Designing a helical minibinder against a TrfB repressor domain

This site asks a binder to cover small hydrophobic patches while accommodating the charges around them. Its helices mix leucines and alanines with acidic and basic side chains, and an adjoining loop exposes backbone groups. The target is a TrfB transcriptional repressor protein domain-containing protein from Streptomycetaceae, possibly just one domain of it.

Target: MTTCITTPGCVMLLGMTETDWRNRVRAEDELLEQLAAATKQASQRRAAALLEGVAELGTATAVGNEFGITQQAVSKAIAKYRSALDQTTE

Starting 86-residue minibinder: SNANVAENDAALMLTDAAVDVVDAIDEAKRAGRLSPRARRKILRHHRRLKRLIREFKKKFPGSTRIQQLADLLGTVADHEVAKALA

Predicted structure:
Amino acid sequence: MTTCITTPGCVMLLGMTETDWRNRVRAEDELLEQLAAATKQASQRRAAALLEGVAELGTATAVGNEFGITQQAVSKAIAKYRSALDQTTE
Amino acid sequence: SNANVAENDAALMLTDAAVDVVDAIDEAKRAGRLSPRARRKILRHHRRLKRLIREFKKKFPGSTRIQQLADLLGTVADHEVAKALA
């Protein structure tokens, strides 16, 4: 193996292999945490939009029909959003 | 576009269950400690998510959408729960 330039990520034999794999684990762990937060934020914003849609179209059934989901799915998504708001008021 | 209402509803149920896990963890963090009650709530929501994942992967075996979503949400929740309960 030709000489490896000494950089933090460069491994020869690869005596820095443990550090490299640890950094990859930490990066993916951080990504998983970001995905969890993004999922929650998207769910909250989507619920807010559905609530506006119910106000405009008059019923959860009408909104559900437009987006190919049941009125129960629409209503549950909105109710979950309101629960999250209640949890943040204290 | 997807006209399969059952599949759409299943995707939302999976996402909703995953958010319940994240919410329970966030609640415990805001309390500043992992009480026995907070721990039970996290585990309850986690078990429900895992049950729904098993159910919907079986119900929609040919749906790439459901399989990928269930795998992603399961991986995210497993990681977050393991970290929160460590």

The binder engages through helices 1 and 3. Each step edits the best design so far, the parent. All structures and binding effects here are computed and would need experimental confirmation.

With Leu12Pro/Asp26Glu/Val76Ile, the target is predicted to find the binder a looser partner. In the parent, these positions meet the target's Arg46 and Ile69, Lys40, and Leu35 and Ala36, respectively. The variant cannot be placed reliably, so its contacts are unknown. Proline within helix 1 is a plausible culprit, since it cannot donate a backbone hydrogen bond.

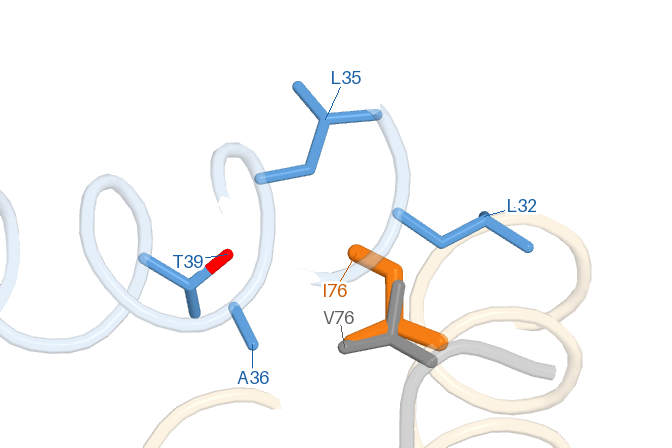
Val76Ile, old side chain gray and new orange, with target Leu32, Leu35, Ala36 and Thr39 in blue. The close-ups each come from a single predicted structure, whose polar contacts are dashed; the text counts only contacts that most of the models share.

After Leu12Phe, the binder shows a predicted gain in affinity. The ring keeps leucine's contacts with the target's Arg46 and Ile69 and reaches on to Leu50, Ala73 and Ala77, probably filling this largely nonpolar recess better. This design becomes the parent.

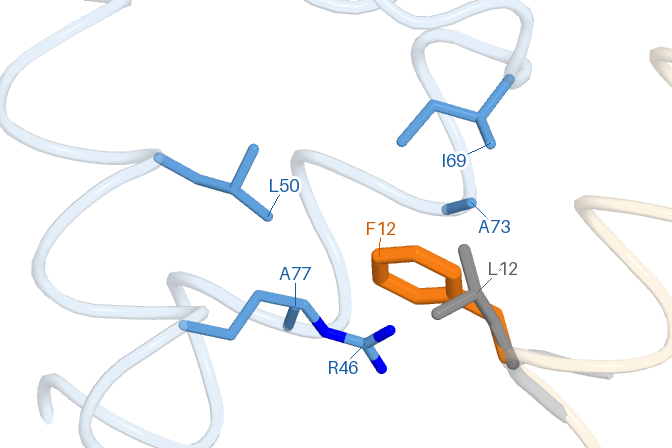
Leu12Phe with target Arg46, Leu50, Ile69, Ala73 and Ala77.

Asn4Met/Val22Met seems not to matter for predicted binding. On helix 1, position 4 only grazes the target's Gly68 either way. Met22 settles against target Ala36, which valine merely brushed, with no evident net benefit. The parent stays.

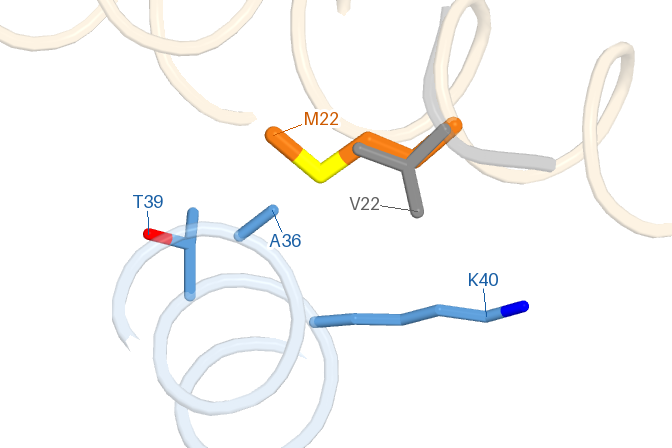
Val22Met with target Ala36, Thr39 and Lys40.

If Phe12Met/Thr15Ala/Glu80Ala is introduced, the modelled partnership loosens. Methionine gives up the target's Leu50 and Ala77. Ala15 loses threonine's light touch on the target, and Ala80, on helix 3, no longer reaches target Glu33 and Ala36. Each edit removes contact, so all may contribute.

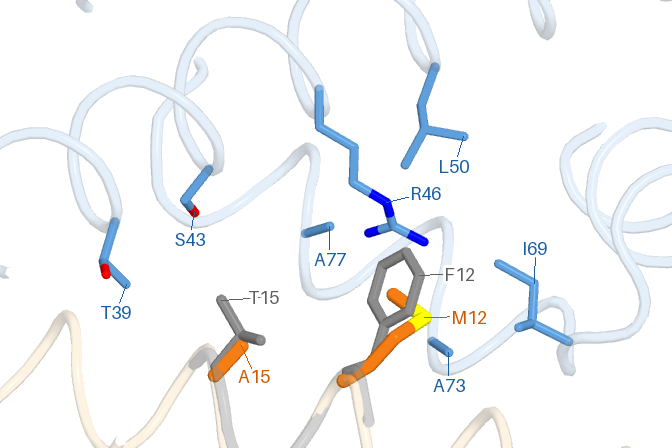
Phe12Met/Thr15Ala with target Thr39, Ser43, Arg46, Leu50, Ile69, Ala73 and Ala77.

After Phe12Met/Val19Phe/Glu80Arg, computed affinity falls below the parent's. Arg80 forms a salt bridge with the target's Glu33, and Phe19, midway along helix 1, trades target Thr39 for Gln44 and Ala84. But Met12 again falls short of the ring's reach, and binder Asp16 loses its salt bridges to target Lys76 and Lys80, which may outweigh the additions.

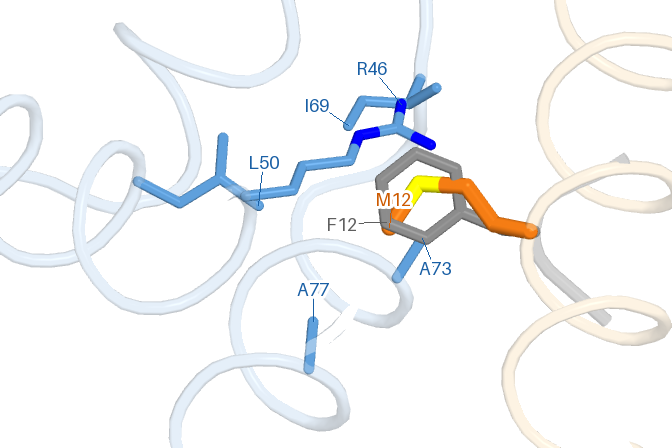
Phe12Met with target Arg46, Leu50, Ile69, Ala73 and Ala77.

Val19Trp/Lys83His seems to hurt predicted binding. The indole leaves the target's Thr39 and spreads over Ser43, Gln44 and Ala47. On helix 3, His83 gives up lysine's salt bridge to target Glu33. Either that lost charge pair or excess bulk at 19 could offset the hydrogen bonds gained elsewhere.

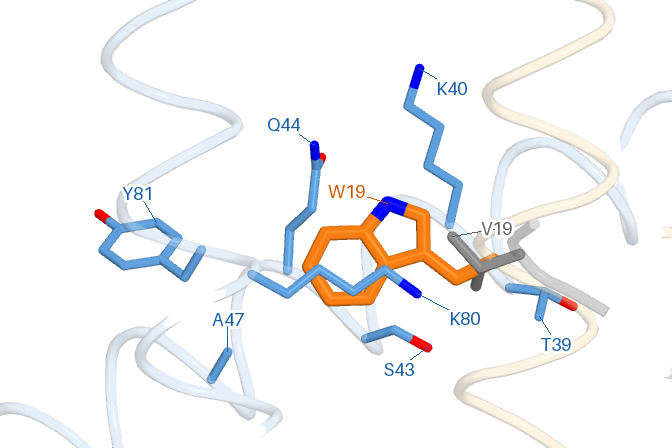
Val19Trp with target Thr39, Lys40, Ser43, Gln44, Ala47, Lys80 and Tyr81.

With Asn8Ser/Phe12Tyr, the target is expected to hold the binder less tightly. The shorter serine loses asparagine's hydrogen bond to the backbone of target Gly68. Tyr12 keeps the target's Arg46 and Ile69 but misses Leu50, Ala73 and Ala77, perhaps because its hydroxyl is unwelcome among nonpolar groups.

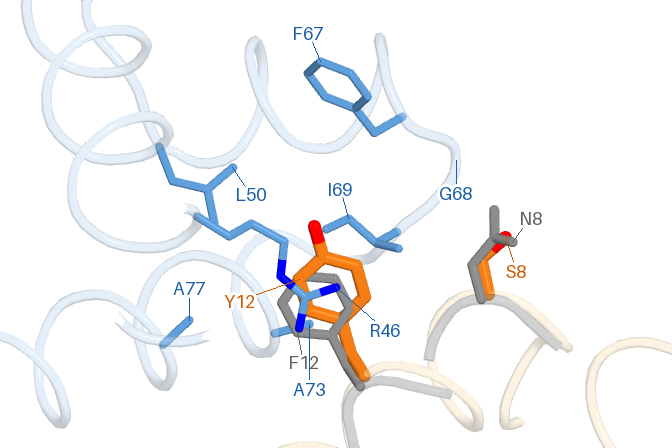
Asn8Ser/Phe12Tyr with target Arg46, Leu50, the Phe67–Ile69 stretch, Ala73 and Ala77.

After Asp20Asn/His79Arg, the prediction is a loss in affinity. The parent's Asp20 pairs with target Lys80, while His79, on helix 3, lies against target Asp29 and Leu32 and hydrogen bonds to the Asp29 backbone. Removing a charge or a ring could each be costly, but the variant's placement is too uncertain to tell.

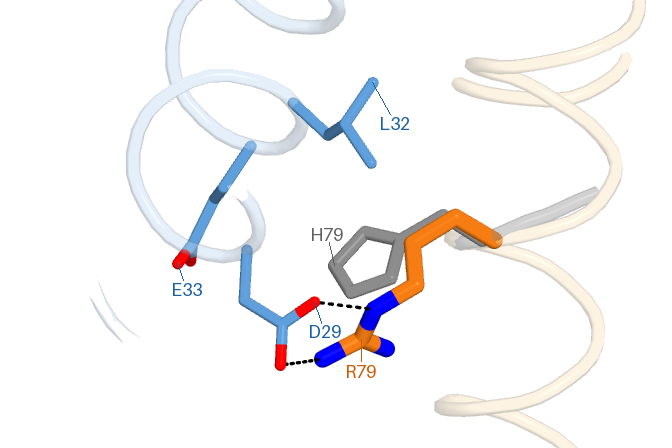
His79Arg with target Asp29, Leu32 and Glu33.

Val22Phe/Asp23Trp seems to help binding in the model. On helix 1, Phe22 covers the target's Ala36, Thr39 and Lys40, where valine made only glancing contact. Trp23 surrenders aspartate's salt bridge to target Lys40 and rests against Lys80 and Tyr81. Lysine's hydrocarbon stem suits a ring, and the added burial probably repays the lost charge pair. Both edits carry forward.

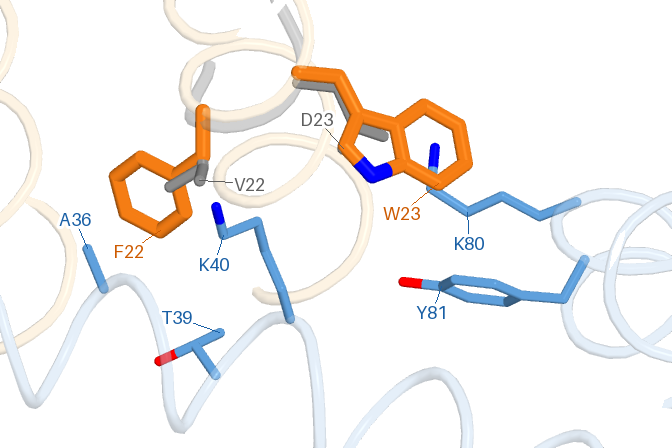
Val22Phe/Asp23Trp with target Ala36, Thr39, Lys40, Lys80 and Tyr81.

If His79Tyr/Glu80Leu is added, the target is predicted to gain a tighter partner. Tyr79 still lies on the target's Asp29 and Leu32 and now hydrogen bonds to Glu33. Leu80 hardly reaches the target, but removes a negative charge beside that same glutamate. Both changes plausibly suit this acidic patch, and both join the parent.

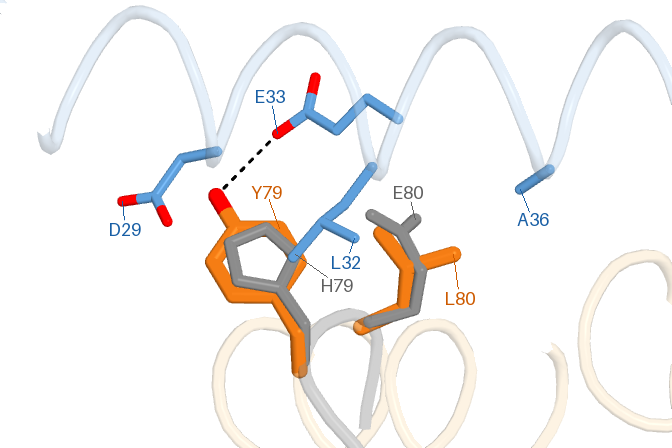
His79Tyr/Glu80Leu with target Asp29, Leu32, Glu33 and Ala36.

After Asp20Ile/Lys83Gln, computed affinity drops far below the parent's. Ile20 touches the target's Lys80 without balancing its charge, and Gln83 offers target Glu33 a hydrogen bond in place of a salt bridge. Binder Trp23 also loses target Tyr81. The charge pairs likely matter, though their shares cannot be separated.

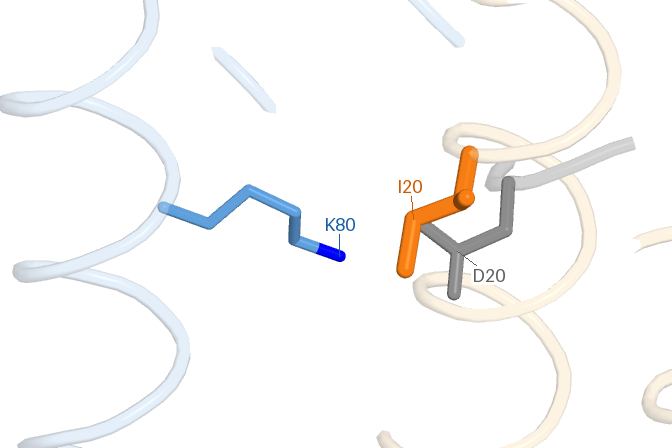
Asp20Ile with target Lys80.

Phe12His/Thr15Ala appears to weaken predicted binding. Histidine hydrogen bonds to the target's Arg46 but abandons Ile69 and Ala73, while Ala15 loses a faint contact with target Thr39 and Arg46. A polar ring seems a poor exchange for nonpolar burial here.

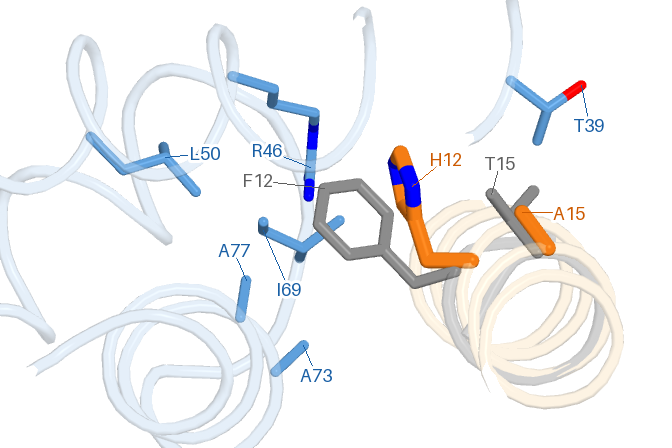
Phe12His/Thr15Ala with target Thr39, Arg46, Leu50, Ile69, Ala73 and Ala77.

With Val5Ala/Tyr79Phe, the modelled complex becomes far looser. Near the start of helix 1, valine sat against the target's Gly68 and Ile69, whereas alanine just skims Gly68. Phe79 retains target Asp29 and Leu32 but, lacking the hydroxyl, loses Glu33. Weakening both ends of the interface may explain the size of the drop.

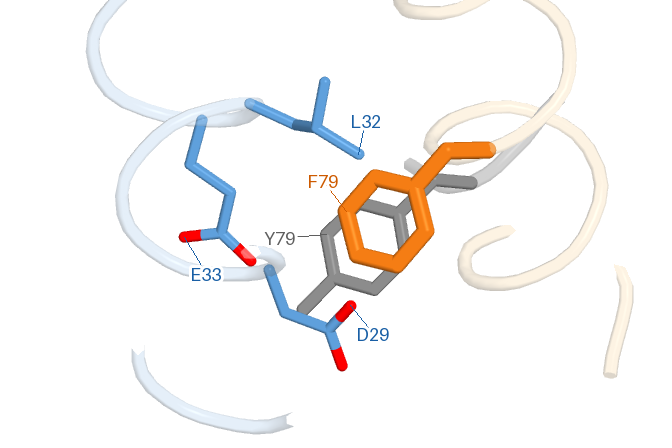
Tyr79Phe with target Asp29, Leu32 and Glu33.

After Val5Thr/Thr15Ile/Arg33Ser, predicted affinity rises above the parent's. Thr5 keeps valine's branched shape and shifts from the target's Gly68 and Ile69 to Ile69 and Thr70. Ile15 only brushes target Thr39, and binder position 33, in a loop, makes no lasting contact before or after. Binder Leu72 picks up target Leu35, while binder Asp16 loses its salt bridge to target Lys80. The contacts do not clearly explain the gain. All three edits are kept.

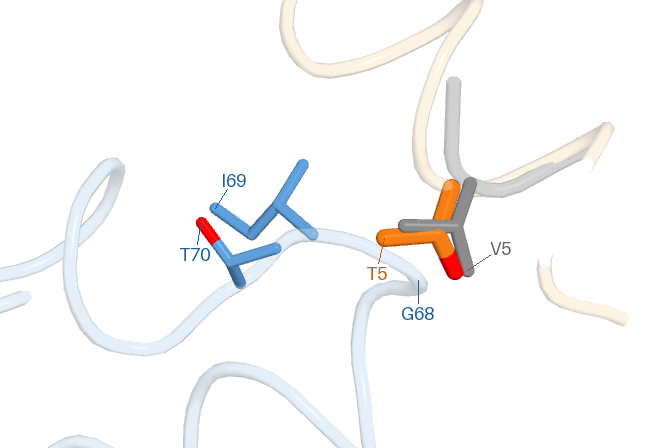
Val5Thr with target Gly68, Ile69 and Thr70.

Thr5Asn/Val76Phe seems to hurt computed binding badly. Asn5 trades the target's Ile69 and Thr70 for Gly68. On helix 3, Phe76 meets the same target Leu32, Leu35 and Ala36 as valine, but binder Leu72 loses target Leu35 and binder Tyr79 loses target Glu33. The larger ring may be wedging the helix away.

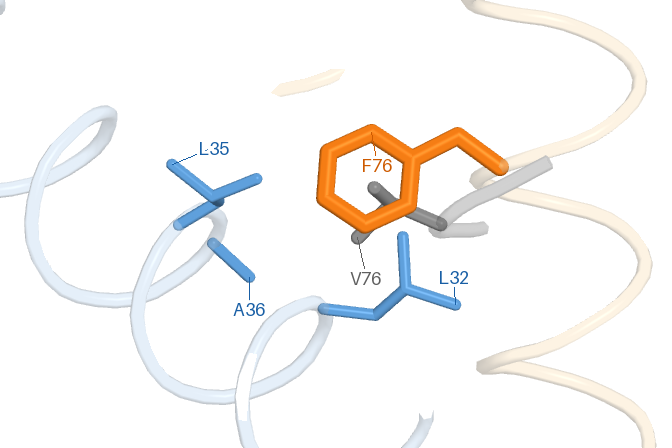
Val76Phe with target Leu32, Leu35 and Ala36.

If Asp9Gly is introduced, the target is predicted to find a far looser partner. Aspartate hydrogen bonds to both the backbone and side chain of target Thr70; glycine only grazes the neighboring loop residues. Binder Asn8 also loses its bond to target Gly68, and renewed contact between binder Phe12 and the recess does not compensate. Asp9 appears to anchor the loop, and glycine may also destabilize helix 1.

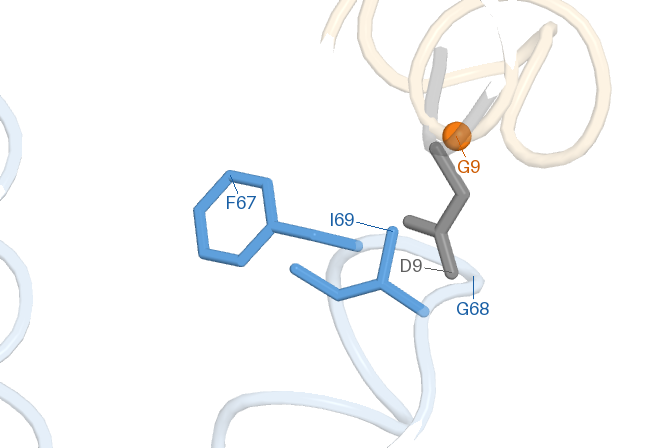
Asp9Gly, the old binder laid onto the new pose, with target Phe67, Gly68 and Ile69.

After Phe12Leu/Leu72Tyr, the binder shows a large predicted loss in affinity. Leu12 meets the target's Arg46 and Ile69, as phenylalanine does in this parent, and Tyr72 still touches target Leu35. However, binder Val76 loses target Leu32 and Leu35. Tyrosine may crowd helix 3, and leucine already proved less favorable than phenylalanine at 12.

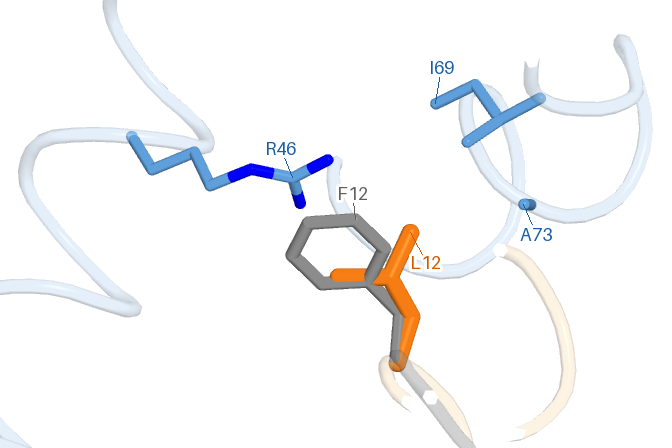
Phe12Leu with target Arg46, Ile69 and Ala73.

The best design carries Val5Thr/Leu12Phe/Thr15Ile/Val22Phe/Asp23Trp/Arg33Ser/His79Tyr/Glu80Leu. It is predicted to bind far better than the start, with a confidently modelled interface.

Final design: SNANTAENDAAFMLIDAAVDVFWAIDEAKRAGSLSPRARRKILRHHRRLKRLIREFKKKFPGSTRIQQLADLLGTVADYLVAKALA

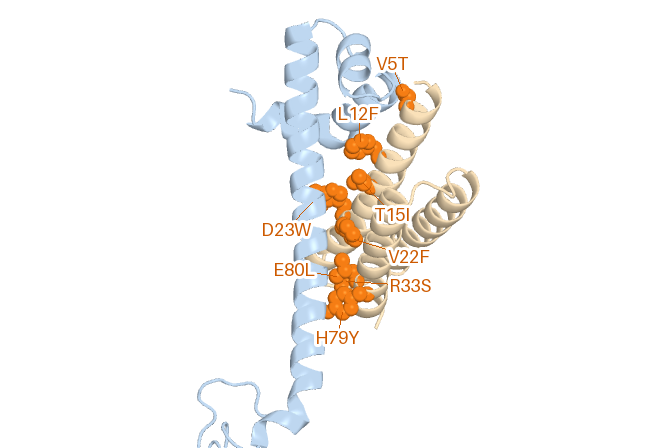
The final complex, target pale blue and binder pale orange, with side chains that differ from the start as orange spheres.

The predictions favor a binder that holds the target's loop with Asp9 and Asn8, beside a small branched residue at 5. Position 12 is best served by phenylalanine against target Arg46 and Ile69. Further along helix 1, they favor a compact Val19, aromatics at 22 and 23 around target Lys40 and Tyr81, and Asp20 facing target Lys80, with Asp26 retaining its salt bridge to target Lys40. On helix 3, modest aliphatic residues at 72 and 76 suit the target's leucines, while Tyr79, Lys83 and an uncharged residue at 80 complement target Glu33.

The predictions argue against proline or glycine within helix 1, polar rings at 12, large rings at 19, 72 or 76, and neutralizing 20 or 83. Only Leu12Phe and Asp9Gly were tested alone, so the other preferences are inferences from combined edits.